Client: The target is a DNA-binding response regulator from Aerococcus sanguinicola, possibly just one domain of it: MIDIYICMSDSPELKQFKDCILNYIMINNYDMQVSLATDNYSKLLCHQTENKNKLTLFFLDIHSCSQHNGIEVASKIKKSNPLASIVFISRRSEMMSMTFQYAIEPLDFIVYGSNLNVEERIRNALDAVYQKYSNLNDKIGTYSISIKNKVKVFDINKIIYFESSSKVHRVILHYQGGNIEYYDQLKTIEQANTLFFRCHQSFIVNINQIKEIDKKRKIIVLNNGETCPVSSRKLNDLLTLLK

The starting design is a 73-residue minibinder: MSYLEKVLQIVEEEMEEVKEEWKKYPKYWKELKRLFKEAKYHFDLGNDVSRKRAKELLMEFGKVLEKLRKAMQ

The predicted pose of the binder on its target:
């Protein structure tokens, strides 16, 4: 679940902004929620202190009705949560340059009240944070296989590669600790996790287990010392993915 | 795209949208165009030193734009 925080001093614009976000989340079925939408920076700072080391997204209006500066608020947020993503909002484009004075590297800046594509920038920010969230879940998650009457659960980071079995409708999972032959299809496995790359008709590698790629021999060397072939067509895709 | 690149894109789009309004203030308009052109040039060089210079030029751009907006009031 990604928590989204919105702080804007103008209540009608806050409502429009919030509605745009909620509609896009609903349409895409994103695992996100708007945890707070407020015109009060003090309330936002109190609420967010519980989100240390969580993927969060903040839409912050630089203009403040109080003595608080939205850029200073963003700096405090990033100090307490380095995984927070910040999108600034302003009616005044000249404020963009002030963001360079702080070591926060915002995700985007939205100029509100112009002909610029505000809704598109909102959507792009949501997509970018969700992609980051999906990648983290894939790297930290588990992978389950069914064998007879048992379910075996593996840490994704301990999975090395899959290969086709000589037996019909079976694959061999190679992991840190051994291998298991079971009923599955490589087509299904490659869609189960973004770390699972179909490098060859008969092989899927966990890209985090790649130690070396020999481009001339078209061989992937894995961290366990084993090798997998990579097809000519898939080699370029794999090299692009690892860049 | 990087945040610096997004800022340059926004500035370019804004200048095109509002150029007829800003041209009414030729001192400021001329300076804003110069600063953007130089920032873009340094960004296109692609190294860290040049990107830092581009940020500095955009900061000056923001200061000049603030003066322009006060003059338009």
């Amino acid at each position: 679940m990604i928590d989204i925080y919105i702080c804007m001093s103008d209540s009608p614009e806050l409502k429009q902004f919030k509605d745009c976000i909620l509609n896009y989340i609903m349409i895409n079925n994103y695992d996100m929620q708007v945890s707070l939408a407020t015109d009060n920076y003090s309330k936002l700072l109190c609420h967010q202190t519980e989100n240390k080391n969580k993927l969060t997204l903040f839409f912050l209006d630089i203009h403040s009705c109080s003595q608080h500066n939205g850029i200073e608020v963003a700096s405090k947020i990033k100090k307490s949560n380095p995984l927070a993503s910040i999108v600034f909002i302003s009616r005044r484009s000249e404020m963009m340059s002030m963001t360079f004075q702080y070591a926060i590297e915002p995700l985007d800046f939205i100029v509100y009240g112009s002909n610029l594509n505000v809704e598109e920038r909102i959507r792009n920010a949501l997509d970018a944070v969700y992609q980051k969230y999906s990648n983290l879940n894939d790297k930290i998650g588990t992978y389950s296989i069914s064998i007879k009457n048992k379910v075996k659960v593996f840490d994704i980071n301990k999975i090395i590669y899959f290969e086709s079995s000589s037996k019909v409708h079976r694959v061999i999972l190679h992991y840190q600790g051994g291998n298991i032959e079971y009923y599955d299809q490589l087509k299904t496995i490659e869609q189960a996790n973004t770390l699972f790359f179909r490098c060859h008709q008969s092989f899927i590698v966990n890209i985090n287990q790649i130690k070396e790629i020999d481009k001339k021999r078209k061989i992937i060397v894995l961290n366990n010392g084993e090798t997998c072939p990579v097809s000519s067509r898939k080699l370029n895709d794999l090299l692009t993915l690892l860049k | 795209m990087s945040y610096l690149e997004k800022v340059l894109q926004i500035v370019e789009e804004e200048m095109e949208e509002v150029k007829e309004e800003w041209k009414k203030y030729p001192k400021y308009w001329k300076e804003l165009k110069r600063l953007f052109k130089e920032a873009k040039y340094h960004f296109d060089l692609g190294n860290d030193v040049s990107r830092k210079r581009a940020k500095e030029l955009l900061m000056e751009f923001g200061k000049v734009l603030e003066k322009l907006r006060k003059a338009m009031q």

How does it sit?

Consultant: Every structure and effect here is a prediction, with no binding measurements behind it. The binder uses helices 1 and 3. Its L4, V7, K55, L58 and M59 gather around target F100, while V7 and I10 cover target M96. Binder Y3 lies against F100 and F109 and hydrogen-bonds to T99. Binder K6 hydrogen-bonds to the target's L107 backbone and E14 to its S93, while L65 and R69 meet its E94, the arginine through a salt bridge.

Client: I'll call the best design so far the template, and each step swaps binder residues in it. Is the Q9E/E17I variant predicted to hold onto the target as well as the start?

Consultant: Yes, and even better. Both positions, on helix 1, previously just grazed the target. Now E9 forms a salt bridge with target R121, and I17 rests on the target's loop residues N115 and L116. Charge pairing and nonpolar burial could both help, but their shares can't be separated. This becomes the template.

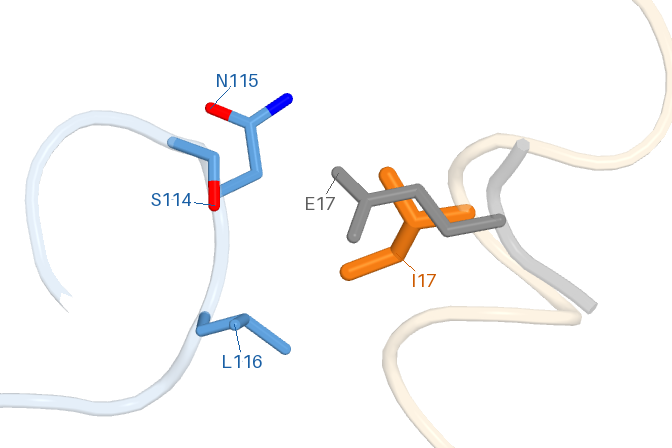
E17I beside target S114, N115 and L116, with the old side chain gray, the new one orange and target residues blue. Here and below, any dashes link polar atoms that lie close in one sampled model; the text counts only contacts that most of the models share.

Client: Is L58K/L65Q tolerated without loss of predicted affinity?

Consultant: No, a great deal is lost, and no reliable binding pose emerges. On the template's helix 3, L58 touches target M96 and F100, and L65 leans on E94. Making nonpolar contacts charged or polar probably costs packing, though either swap could be responsible.

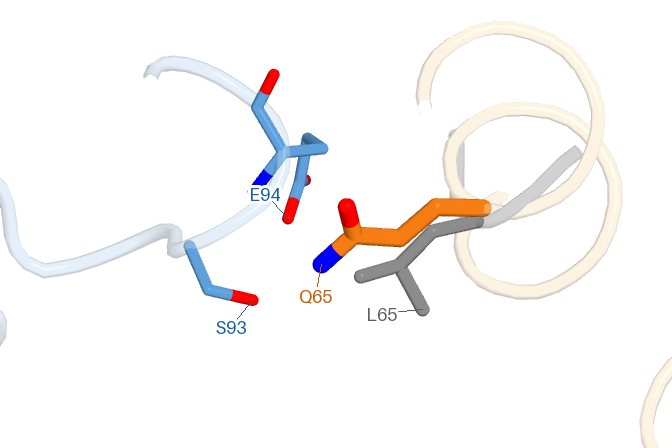
L65Q near target S93 and E94, with the variant overlaid on the template's pose.

Client: Quick sanity check on K55V: gain, loss, or wash?

Consultant: A predicted loss. Valine still touches target F100 from helix 3, but elsewhere I17 slips off target N115, among other small shifts. Lysine's long, flexible stem may fit against the ring better than a short branched side chain.

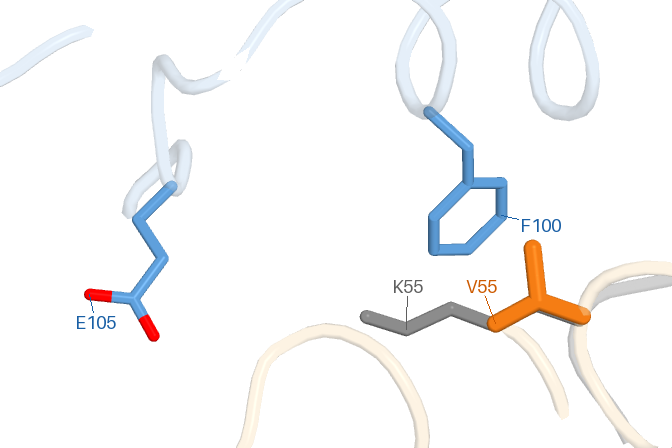
K55V with target F100 and E105.

Client: Does K6E/E66D hold on as well in the model?

Consultant: No, far less well, and its placement becomes uncertain. K6, on helix 1, hydrogen-bonds to the target's L107 backbone and lies against D108. Glutamate can't donate that bond and would face a like charge. That is a plausible cause, but the other swap also shortens helix 3's E66, which touches target E94.

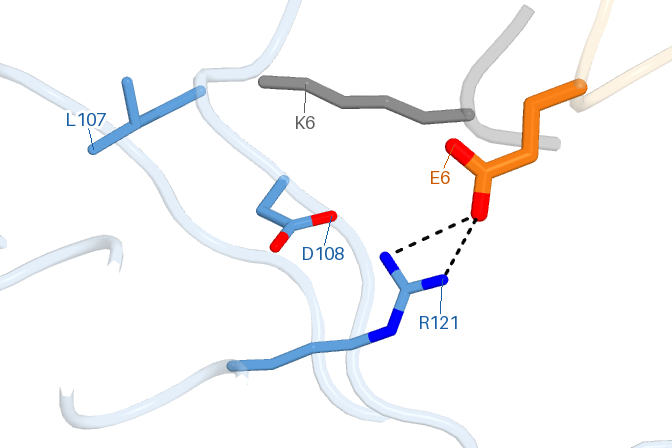
K6E with target L107, D108 and R121.

Client: Is K55N expected to be tolerated?

Consultant: No, predicted affinity falls sharply, leaving no trustworthy pose. Valine at least offers target F100 a nonpolar surface, whereas asparagine is both short and polar. Together they suggest that this position needs reach and some hydrocarbon.

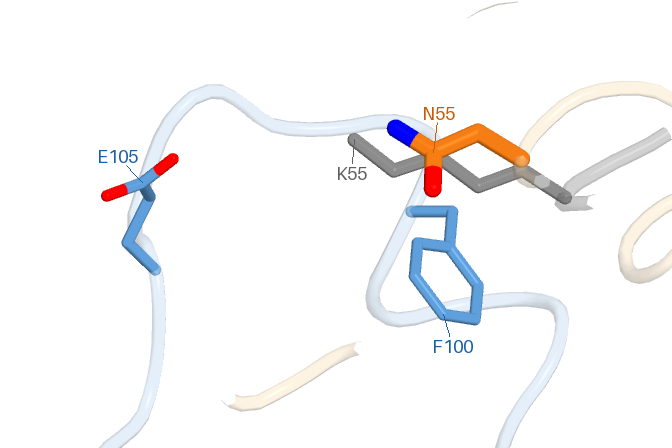
K55N with target F100 and E105.

Client: M59K/V64L: gain, loss, or wash?

Consultant: A large predicted loss, without a dependable pose. Both are on helix 3, where M59 sits against target S97 and F100 and V64 has no lasting contact. I suspect the new charge beside F100, though this step can't clear V64L.

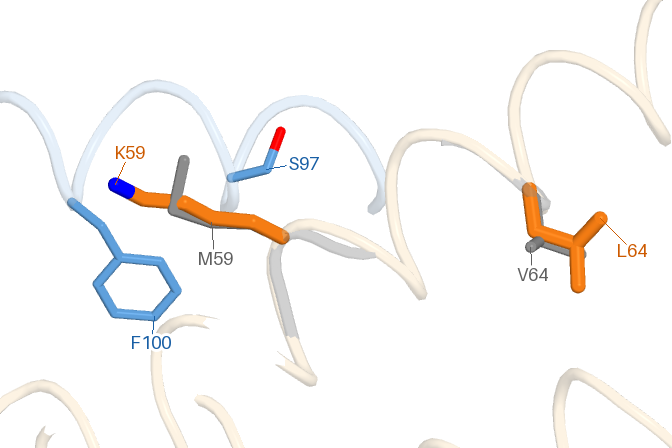
M59K/V64L overlaid on the template's pose, near target S97 and F100.

Client: Does G62E keep the template's predicted grip?

Consultant: No, it holds on much less well. The glycine, on helix 3, only brushes target E94 and M96. Glutamate reaches E94 and S97 and hydrogen-bonds to the latter, but binder M59 loses target F100. Crowding a negative charge against E94 probably costs more than the new bonds repay.

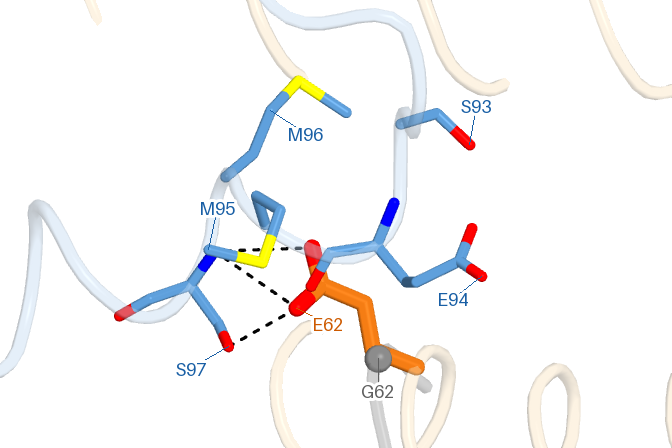
G62E facing the target stretch from S93 to S97.

Client: Is E13H tolerated, by prediction?

Consultant: No, affinity is lost. On helix 1, E13 skims target L116 and N117. Histidine settles onto L116, but binder I17 loses that same leucine, so the ring may be displacing a better partner.

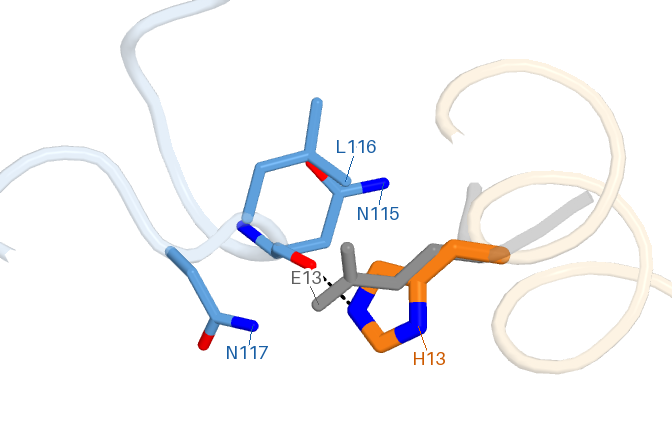
E13H with target N115, L116 and N117.

Client: Quick check on G62F: gain, loss, or wash?

Consultant: A predicted gain. Where glycine left a gap, the ring lies across target S93, E94, M96 and S97. Binder L58 gives up M96 and M59 gives up S97, while I10 picks up M96. Set beside G62E, this suggests the space welcomes bulk that is nonpolar. G62F joins the template.

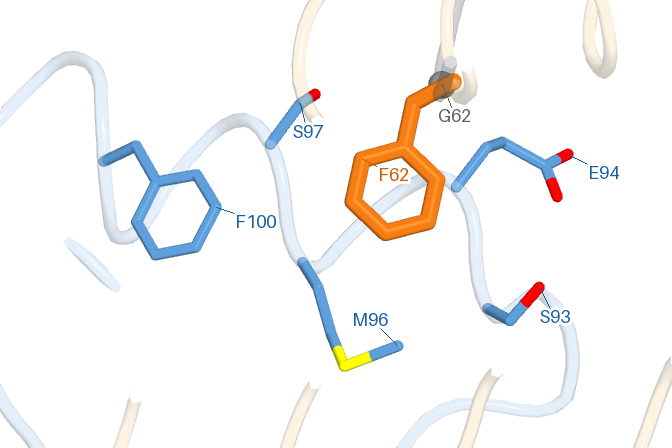
G62F with target S93, E94, M96, S97 and F100.

Client: Is the E14R variant expected to hold on as well?

Consultant: No, far less well. E14, on helix 1, hydrogen-bonds to target S93, which arginine hardly reaches. The serine's hydroxyl seems to need an acceptor here, and a longer, positive side chain doesn't supply one.

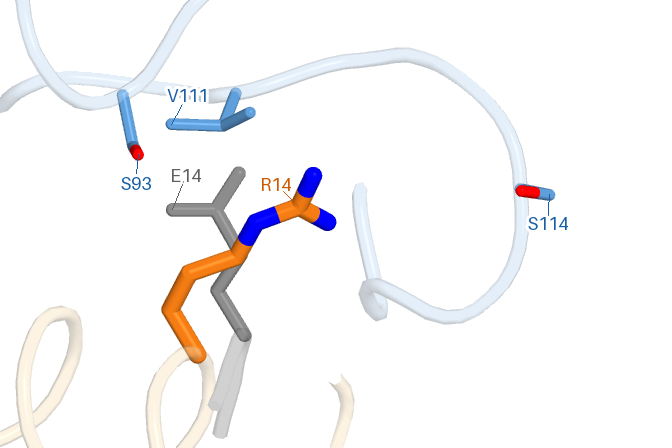
E14R with target S93, V111 and S114.

Client: Can the binder take Y28L without losing affinity?

Consultant: Yes, predicted affinity is about unchanged. The position is on helix 2, and neither residue engages the target. With nothing gained, the template keeps Y28.

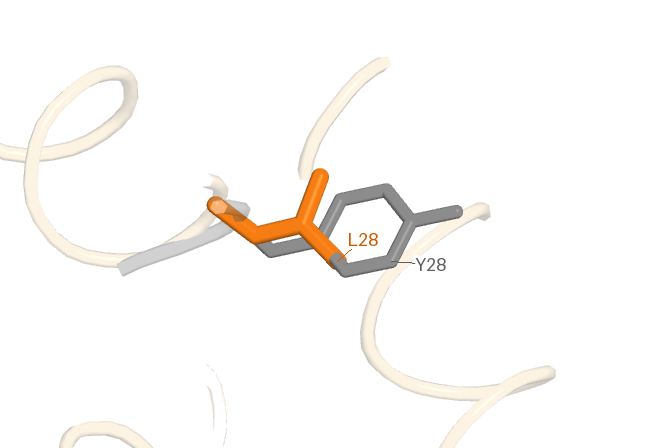
Y28L, with no target residue close enough to draw.

Client: And R53K: gain, loss, or wash?

Consultant: A predicted wash. Though on helix 3, neither side chain makes steady contact with the target, and the positive charge is preserved. R53 stays.

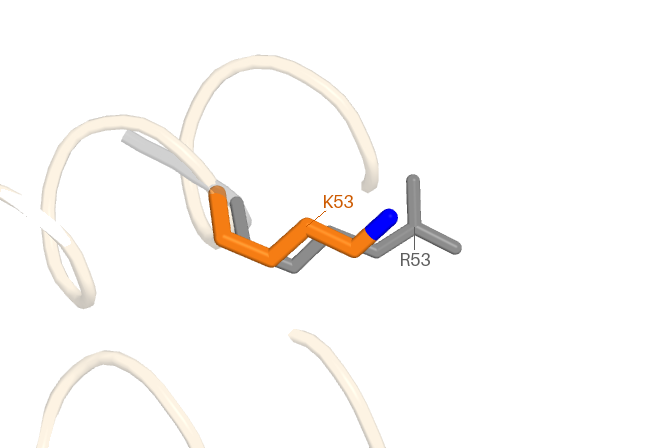
R53K, with no target residue near enough to show.

Client: Does Y3H/V11I hold on as well as the template?

Consultant: No, it is predicted to hold on less well. On helix 1, histidine keeps the hydrogen bond to target T99 and touches E105, but loses D108 and F109. Position 11 only grazes target M96 either way. A new salt bridge from binder E13 to R121 doesn't rescue it. The smaller ring is the likelier cause, though V11I may contribute.

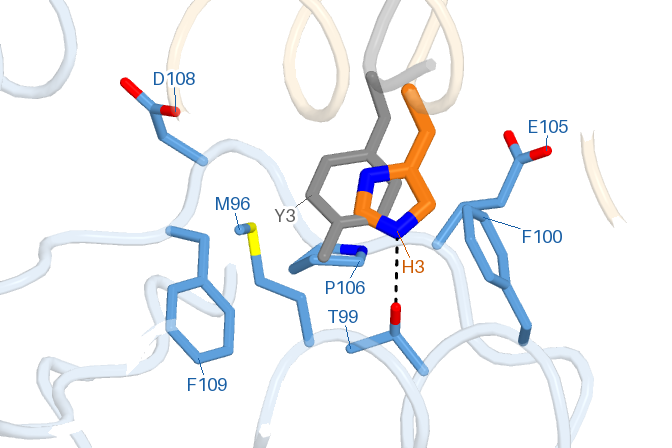
Y3H among target residues including T99, F100, D108 and F109.

Client: Is Y3F alone tolerated?

Consultant: No, predicted affinity drops. Phenylalanine retains target D108 and F109, but without the hydroxyl the T99 bond goes, as does contact with F100. Tyrosine apparently suits this site by offering both a full-sized ring and a hydrogen bond.

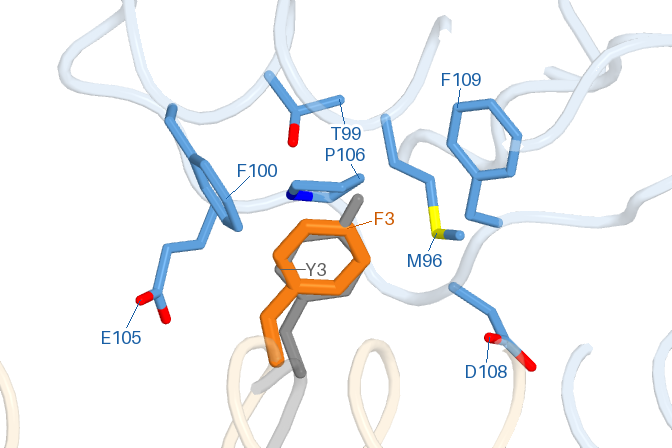
Y3F among target residues including T99, F100, P106 and F109.

Client: Sanity check on F61Y: gain, loss, or wash?

Consultant: A predicted gain. Neither ring at this helix 3 position steadily touches the target. Elsewhere, binder E14 gains target L116 and M59 loses Q101. The effect may be indirect, as the contacts don't really explain it. F61Y enters the template.

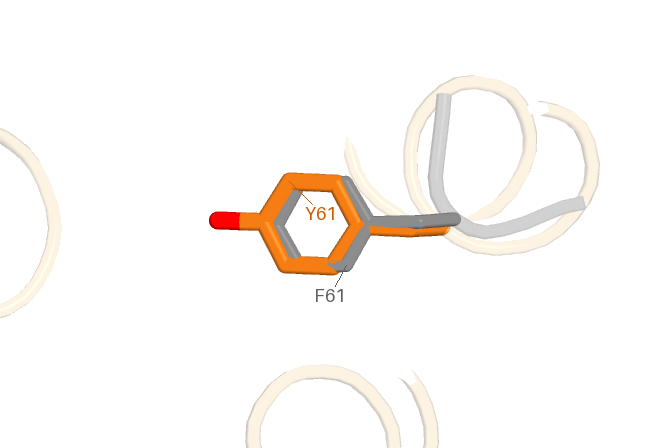
F61Y, with no target residue within drawing range.

Client: Does E13D hold on as well in the prediction?

Consultant: Yes, just about as well. E13 rests on target L116 in the current template, while the shorter aspartate only skims L116 and N117. That contact seems to matter little, and E13 stays.

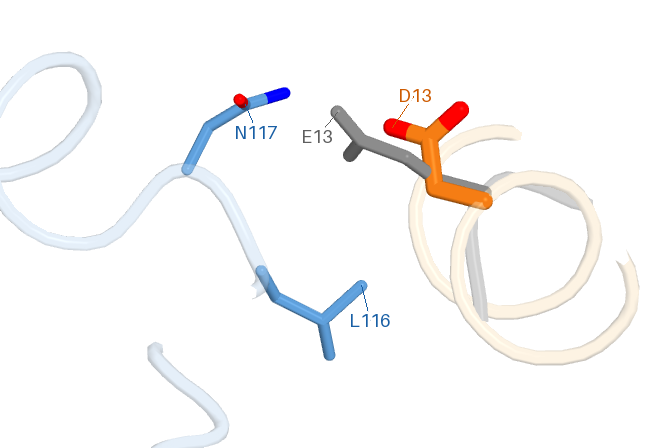
E13D with target L116 and N117.

Client: Is V64T tolerated?

Consultant: Yes, with predicted affinity essentially unchanged. Threonine has much the same shape as valine, and neither holds a target contact from this spot on helix 3. The template keeps V64.

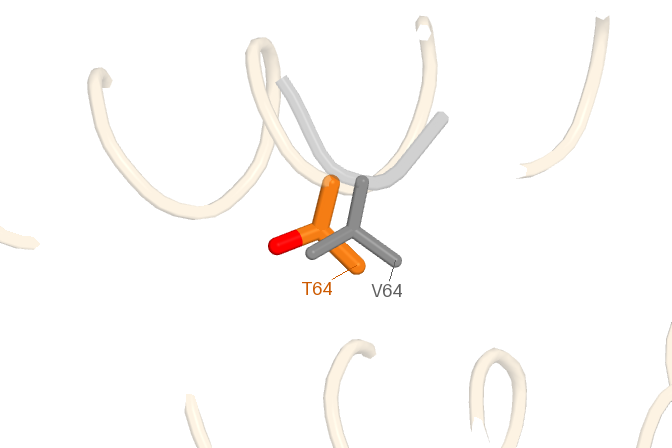
V64T, with no target residue close enough to appear.

Client: E13L: gain, loss, or wash?

Consultant: A predicted wash, so it isn't kept. Leucine touches target N117 as well as L116, to no clear benefit. The position seems to accept acidic and aliphatic side chains alike, with only histidine, on an earlier template, faring worse.

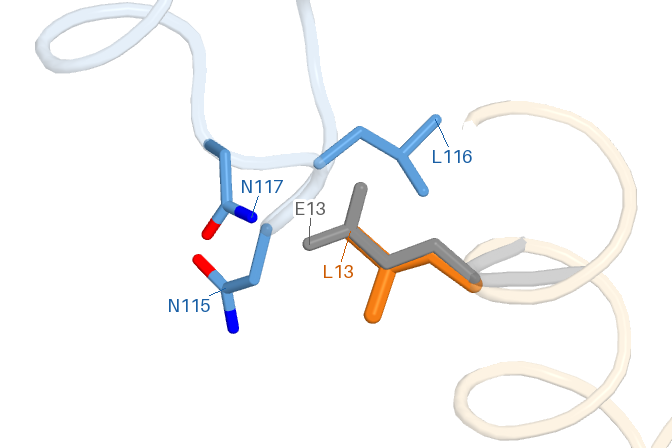
E13L with target N115, L116 and N117.

Client: Which design comes out best overall?

Consultant: The one carrying Q9E/E17I/F61Y/G62F, predicted to bind far better than the start, with a confidently modelled interface: MSYLEKVLEIVEEEMEIVKEEWKKYPKYWKELKRLFKEAKYHFDLGNDVSRKRAKELLMEYFKVLEKLRKAMQ

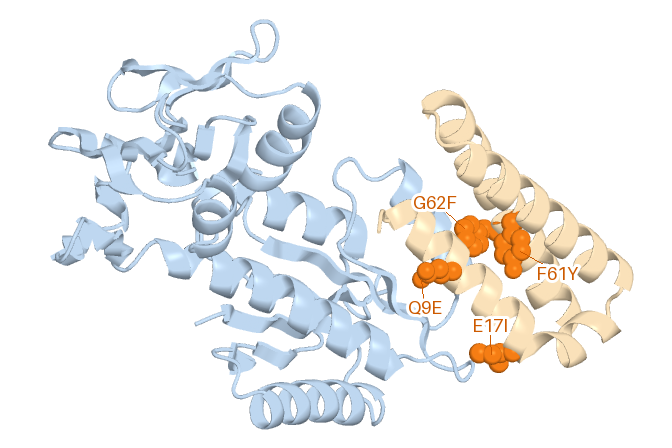
The final complex, with the target pale blue, the binder pale orange and side chains that differ from the start as orange spheres.

Client: So what does this target want from a binder?

Consultant: The predictions favor a nonpolar cover over target M96 and F100, supplied by binder L4, V7, I10, L58, M59 and the stem of K55, with phenylalanine at 62 filling the gap over S93 to S97. Around that, they favor tyrosine at 3 for target T99 and F109, and glutamate at 14 for S93. Glutamate at 9 facing R121 and isoleucine at 17 on L116 are supported as a pair, and tyrosine at 61 helps for unclear reasons. Lysine at 6 and leucine at 65 look worth keeping, though they, like L58 and M59, change only in paired swaps.

The predictions argue against short side chains at 55, an acid at 62, arginine at 14, histidine at 13, removing the hydroxyl at 3 and, less certainly, charges at 58 or 59. Positions 28, 53 and 64 accept the single swaps tried, with no expected benefit.